Student: The target is the cell wall hydrolase SleB domain-containing protein from Rhodospirillaceae bacterium TMED8.

Target sequence: MRVLLLLLLLFPATALAEYDTDLMCLAQNIYHEARSQALAEKIAISHVVLNRVKHKNYPDTVCGVIYQAKRVEDRVIRNKCQFSWYCDGKLDDATDRKAWTESINAAAVSSIINFDITEGATHYHANYVDPSWASKLKFTVAIGRHRFYK

Starting minibinder: SENELPALIYLAHVYVRIEFGLPPDSSAEEVQEAAAEETKKAIKILLKSKSERKRKIGEEFKKILKSDDPEAKMKFIEEHVDILEKALIMQ

Co-folded model of the target and the binder:
């Protein structure tokens, strides 16, 4: 729809910066958690983050949820992060340009659609993992190679 | 949703890059210049229309682009979406 270009005229480039910080945090998490997965899995993983933001037991910002970790004197303790890529000791740079673009697109789409395909999930795991917490939560849906729980 | 408007703006940039053959890493300024150029073409099409209604929409379009009122801009787009889309397609 060509009418979408009119949105760019509503908001000057200088007032918008390039992109919102929370959108970039979503994209970064999708990139590391699901860069090789289909769009539906990317959206599902993004919705888990968005569901956590609404939940009182989690940080109330997207970046806060994604960077949630155990800390000592503001230093992240290795391997004590909610998303392991953030503190596994590896470089966090998104070096695959195509996968990065797909991750930003998925983050943007998940932010617009009103339907939560995870049915309110706040947890997920890969289907080849058996985490101890899964038995304590309610299974909602399996999407691709991931299982979602609330 | 707090993220909804930034996501729409991001997708609008992606759309313009694809539609006009701009590089995926073209700057926001380059994307906005392409959108502005297409908008000018669409306004010219509307102003030259035999339909008085379309000519009036073209005059309102010129005014709304200079407005500081985002709500008025969104209302204008919503009210005339089919006519605006057709004018943008016709280039």
């Amino acid at each position: 729809m060509r009418v979408l270009l009119l949105l760019l005229l509503l908001f000057p480039a200088t007032a918008l910066a390039e992109y919102d910080t929370d959108l970039m945090c979503l994209a970064q998490n999708i990139y590391h958690e699901a860069r090789s997965q289909a769009l539906a899995e990317k959206i599902a993983i993004s919705h888990v983050v968005l569901n956590r933001v609404k939940h009182k037991n989690y940080p109330d910002t997207v970046c806060g949820v994604i960077y949630q970790a155990k800390r000592v004197e503001d230093r992240v303790i290795r391997n004590k992060c909610q998303f392991s890529w953030y503190c596994d000791g590896k470089l966090d740079d998104a070096t695959d340009r195509k996968a990065w673009t797909e991750s930003i697109n998925a983050a943007a789409v998940s932010s617009i659609i009103n339907f939560d395909i995870t049915e309110g999930a706040t947890h997920y795991h890969a289907n080849y993992v058996d985490p101890s917490w899964a038995s304590k939560l309610k299974f909602t849906v399996a999407i691709g190679r991931h299982r979602f729980y609330k | 949703s707090e993220n909804e408007l930034p996501a729409l703006i991001y997708l609008a940039h992606v759309y313009v890059r694809i539609e006009f053959g701009l590089p995926p890493d073209s700057s926001a300024e380059e994307v906005q210049e392409a959108a502005a150029e297409e908008t000018k073409k669409a306004i010219k099409i509307l102003l030259k229309s035999k339909s008085e209604r379309k000519r009036k929409i073209g005059e309102e379009f010129k005014k709304i682009l200079k407005s500081d009122d985002p709500e008025a801009k969104m209302k204008f787009i919503e009210e005339h979406v089919d006519i605006l889309e057709k004018a943008l397609i016709m280039q």

All structures and binding outcomes here are computed predictions, and none comes from an experiment.

Binder Y15 lies against target M1 and R2 and hydrogen-bonds to R2's backbone. What does Y15→F do to predicted affinity?

Tutor: It lowers it, and the mutant cannot be placed reliably on the target. Phenylalanine lacks the hydroxyl, so that hydrogen bond may matter in this particular parent.

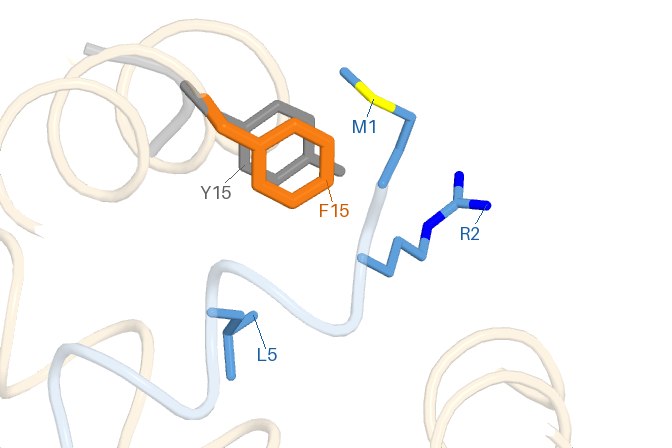
Y15→F near target M1, R2 and L5, with the old side chain gray, the new one orange and target residues blue. In every panel, a dashed line is a polar contact in that particular model; some don't hold up in repeat predictions, and the text doesn't count them.

Student: Binder N3, in helix 1, only grazes target D22, L50, V62 and S111. How would you classify predicted binding with N3→D?

Tutor: Decreased, with no dependable binding position. The added negative charge might repel target D22, though such faint contacts are weak evidence.

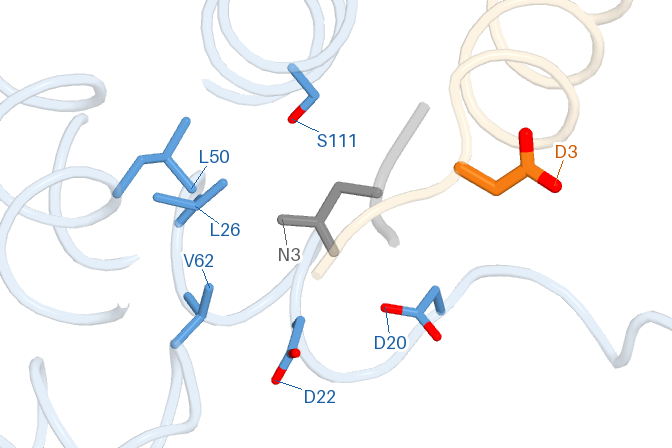
N3→D laid onto the parent's pose, near target D20, D22 and S111.

Student: Binder E4 touches target I112, binder P6 touches target D20, and binder F20 and E38 meet target L5, with E38 also salt-bridged to target R2. Do E4→L, P6→Y, F20→W and E38→D together tighten or loosen the modelled complex?

Tutor: They loosen it, leaving the placement uncertain. Larger rings could crowd the interface and aspartate has less reach, but no single mutation can be blamed.

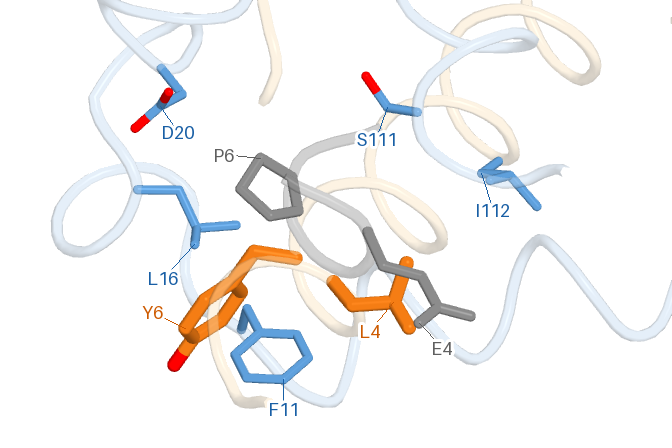
P6→Y and E4→L laid onto the parent's pose, near target F11, D20 and I112.

Student: Binder I9, in helix 1, rests on target F11. How would you categorise I9→S?

Tutor: Affinity-enhancing in the prediction, so this becomes the parent. S9 touches target L16 and hydrogen-bonds to the backbone of target L16 and A17, which may explain the gain. Binder Y15 loses its hydrogen bond, so that bond is not always needed.

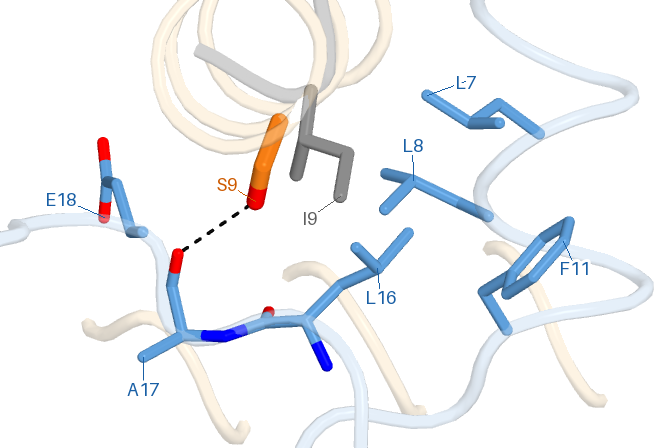
I9→S with target F11, L16 and A17.

Student: Binder A36, in helix 2, has no consistent target contact. Does A36→K compromise predicted recognition?

Tutor: Yes, severely, and no reliable pose emerges. Target L9 is nearby, and a charge may suit that greasy surface poorly.

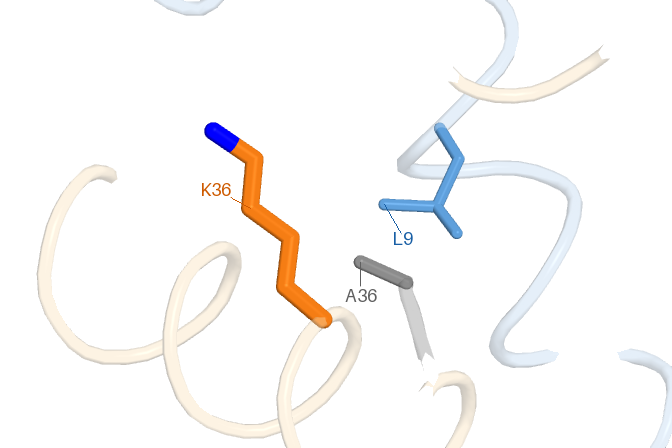
A36→K beside target L9.

Student: Binder A12 sits against target L4 and L8. What does A12→G do to predicted affinity?

Tutor: It lowers it sharply, and the binder has no convincing placement. Glycine removes a methyl contact and makes helices more flexible, which this parent may be unable to absorb.

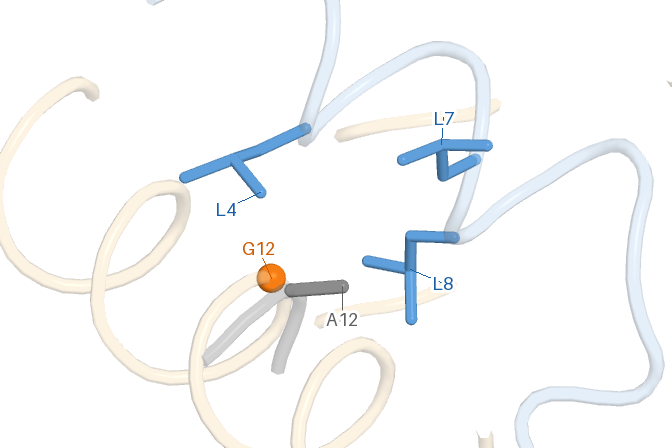
A12→G with target L4, L7 and L8.

Student: Binder H13, in helix 1, touches target L8 and E18. Is predicted binding increased, decreased or unchanged with H13→L?

Tutor: Greatly increased, making this the parent. The pose shifts, and L13 meets target L8, L16 and D20. A nonpolar side chain probably fits between the two target leucines better than polar histidine does.

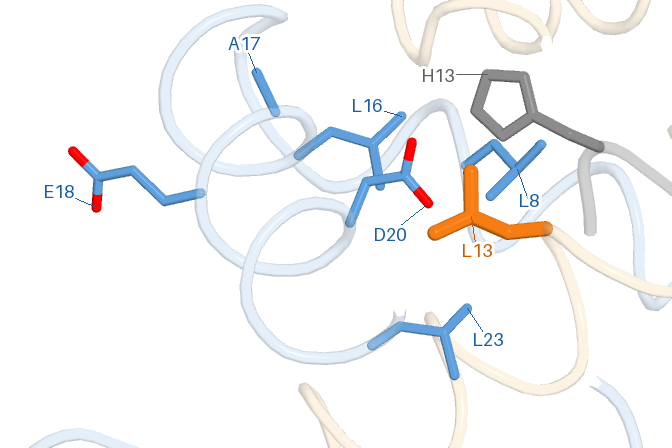
H13→L with target L8, L16, E18 and D20.

Student: Binder Y15 now contacts target R2 and L4. Does Y15→W tighten or loosen the modelled complex?

Tutor: It loosens it, even though W15 keeps both neighbours and adds target M1 and L5. The larger ring may fit awkwardly, but the contacts alone don't explain the loss.

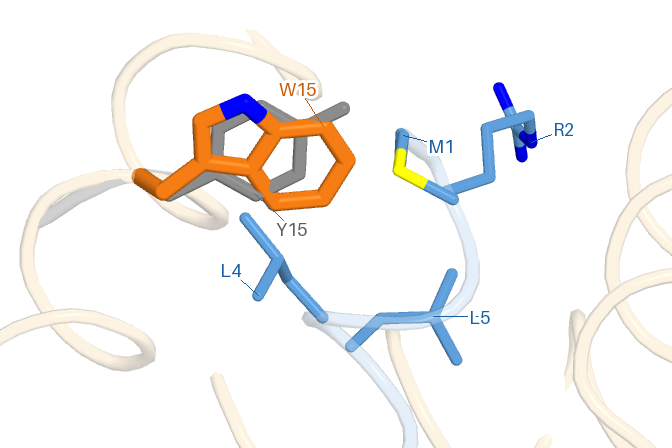
Y15→W with target M1, R2, L4 and L5.

Student: Binder P6, early in helix 1, leans on target Y19. Which category does P6→L fall into?

Tutor: It is predicted to be affinity-reducing. L6 still touches target Y19, so there is no clear contact explanation. Proline's compact, rigid ring may suit this end of the helix.

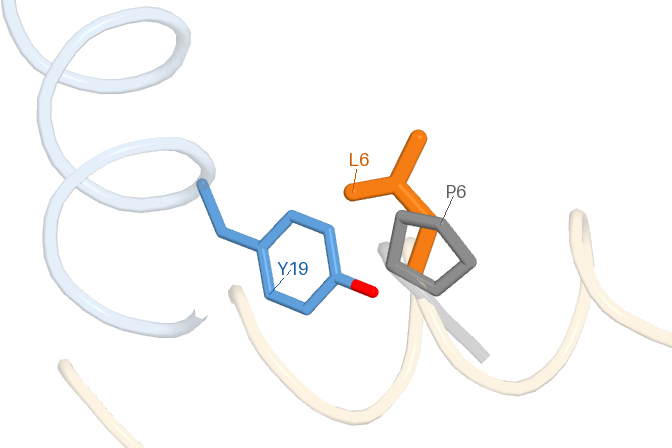
P6→L beside target Y19.

Student: With binder Y15 against target R2 and L4, does Y15→F compromise recognition in the current parent?

Tutor: No, predicted recognition is essentially unaffected, and the parent stays. F15 keeps both contacts. Unlike in the starting design, the hydroxyl has no hydrogen bond to the target to lose, which may explain the difference.

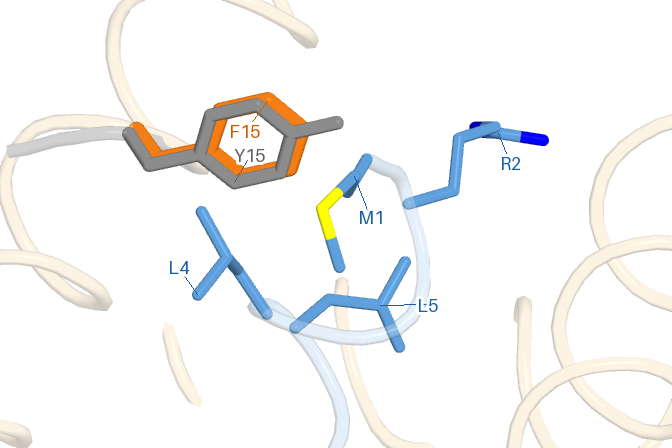
Y15→F with target R2 and L4.

Student: Binder L5 touches target F11. In binder helix 4, V81 touches target V3, K86 brushes target R2, and L88 meets target R2, V3, L5 and L6, with a backbone hydrogen bond to R2. What do L5→I, V81→Y, K86→R and L88→H do to predicted affinity?

Tutor: They lower it. I5 and Y81 keep their partners, R86 makes no lasting contact, and H88 loses target V3 and the hydrogen bond. Histidine may be too polar there, but its effect isn't isolated.

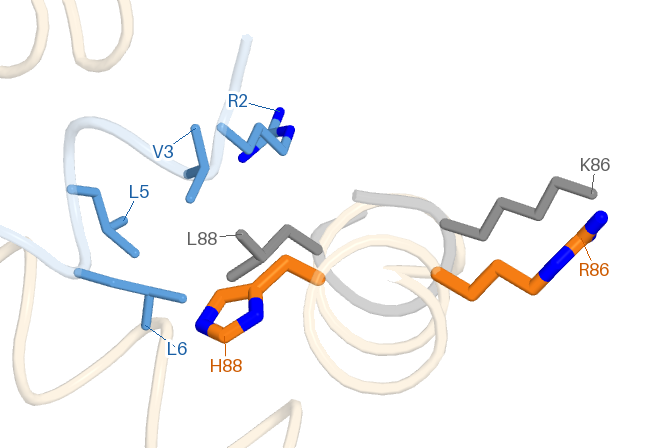
L88→H and K86→R with target R2, V3, L5 and L6.

Student: Binder L13 meets target L8, L16 and D20, binder V14 skims target L23, I104, N105 and A108, and binder R17 salt-bridges to target D20. Binder Q32 touches target A13 and L16 and hydrogen-bonds to the backbone of target L8 and F11. How would you classify L13→F, V14→L, R17→N and Q32→F together?

Tutor: Predicted binding is greatly decreased, with no trustworthy pose. Asparagine cannot form the salt bridge, phenylalanine cannot replace glutamine's hydrogen bonds, and extra bulk may crowd helix 1. Any of these could contribute.

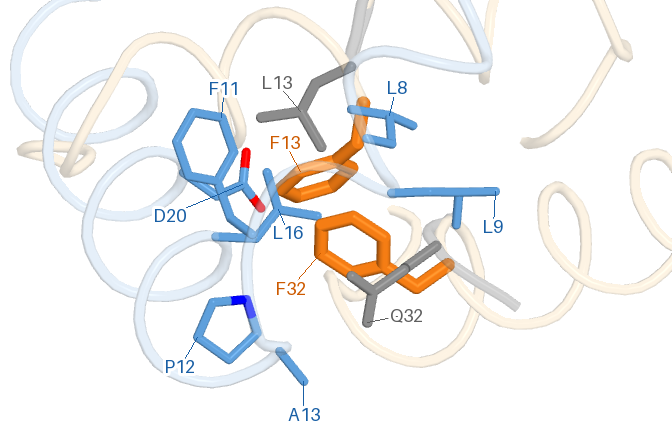
Q32→F and L13→F laid onto the parent's pose, near target L8, F11, L16 and D20.

Student: Binder Q32, V81 and L88 have those same contacts, and binder L65, in helix 3, touches target L9. Do Q32→Y, L65→A, V81→A and L88→F tighten or loosen the modelled complex?

Tutor: They loosen it. Y32 keeps target L16 but loses the hydrogen bonds, and the alanines hardly reach target L9 and V3. F88 retains its neighbours without the backbone bond. These losses plausibly add up, though their shares are unknown.

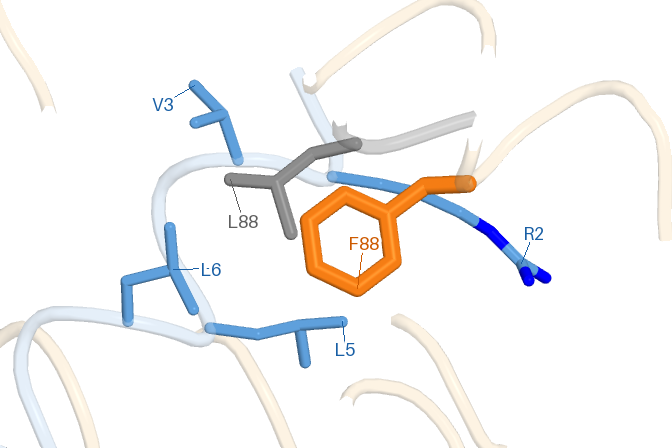
L88→F with target R2, V3, L5 and L6.

Student: Binder A12 still sits against target L4 and L8. How would you categorise A12→G in this parent?

Tutor: Roughly affinity-neutral in the prediction, so it isn't kept. G12 only grazes target L4, L7 and L8. Perhaps binder L13 now supplies enough grip to cover a loss that was severe before.

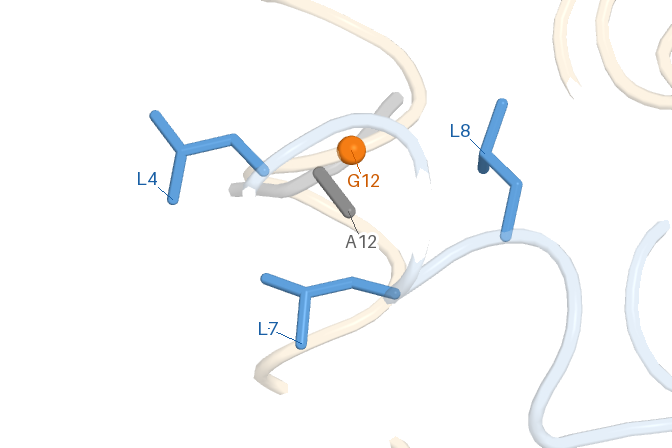
A12→G with target L4, L7 and L8.

Student: Binder S9 now just brushes target L8, F11, L16 and Y19, and binder Y15 touches target R2 and L4. Binder A28 meets target L16, A17 and D20, and binder M74 meets target L7. Do S9→I, Y15→F, A28→P and M74→L compromise recognition?

Tutor: No, predicted recognition improves, and all four enter the parent. I9 nestles against target L7, F11 and Y19, F15 and P28 keep their neighbours, and L74 switches to target L10. Binder P24 also gains target T101 and I104.

Serine had lost its hydrogen bonds in the shifted pose, so isoleucine may now be the better fit. Still, no one mutation earns the credit, and Y15→F alone made little difference.

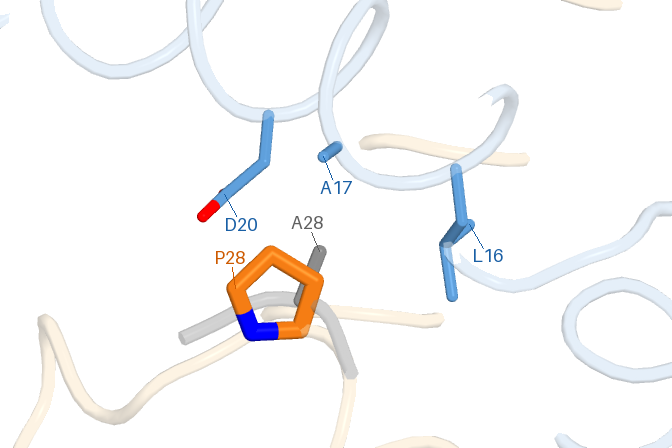
A28→P with target L16, A17 and D20.

Student: Binder A36 makes faint contact with target L9. What does A36→W do to predicted affinity?

Tutor: Nothing meaningful, so the parent stays. W36 rests against target L9. Since this large side chain fits, lysine's trouble may have been its charge, although the parents differ.

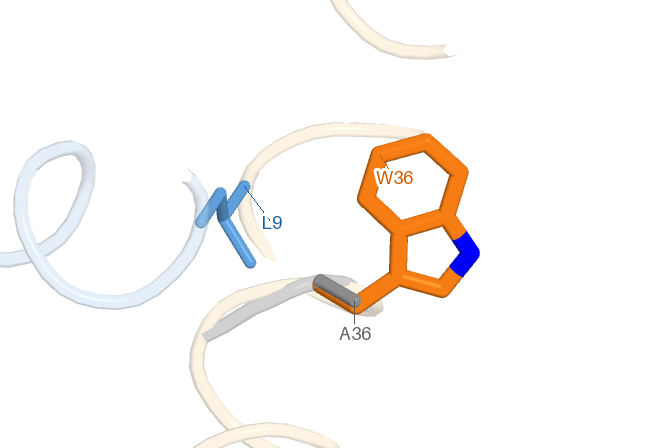
A36→W beside target L9.

Student: Binder P70, in helix 4, lightly touches target L10 and F11. How would you classify predicted binding with P70→F?

Tutor: About unchanged, so it isn't kept. F70 engages both more fully, but binder L65 and K73 lose their contact and hydrogen bond, respectively, with target L9. Gains and losses may cancel.

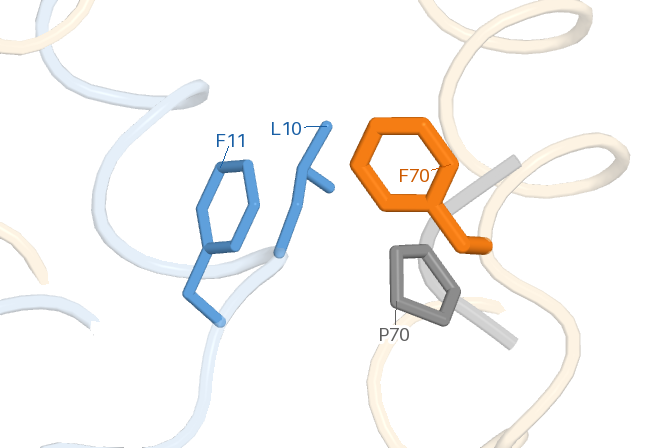
P70→F with target L10 and F11.

Student: Which design is best overall?

Tutor: The current parent, which has a confidently modelled interface and is predicted to bind far better than the start. It carries H13→L, Y15→F, A28→P and M74→L, with position 9 back to isoleucine.

Final sequence: SENELPALIYLALVFVRIEFGLPPDSSPEEVQEAAAEETKKAIKILLKSKSERKRKIGEEFKKILKSDDPEAKLKFIEEHVDILEKALIMQ

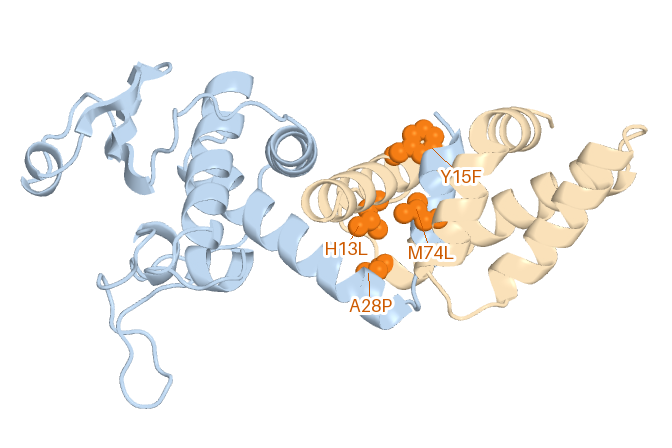
The final complex, with the target pale blue, the binder pale orange and side chains that differ from the start as orange spheres.

Student: What does this target want from a binder?

Tutor: The predictions favor a nonpolar groove around the target's leucine-rich first helix. Leucine at binder position 13 is the clearest single gain. Binder I9, A12, V16, F61, L65, L74, I77, V81, L84 and L88 also line the groove, while binder L8, Y10 and L11 cover the target's A108 to I112 patch. Binder position 15 suits phenylalanine or tyrosine over tryptophan, and position 6 suits proline over leucine.

Polar groups appear most useful where they have partners. Binder Q32 and E85 hydrogen-bond to target backbone, binder E19 and E38 pair with target R2, binder R17 with target D20, and binder D25 with target R97, though none is tested alone.

The predictions argue against aspartate at binder position 3, lysine at 36, and combinations that strip out hydrogen bonds or nonpolar contacts. Extra bulk alone brings no predicted gain, and preferences at binder positions 9, 12 and 15 appear to depend on the rest of the design.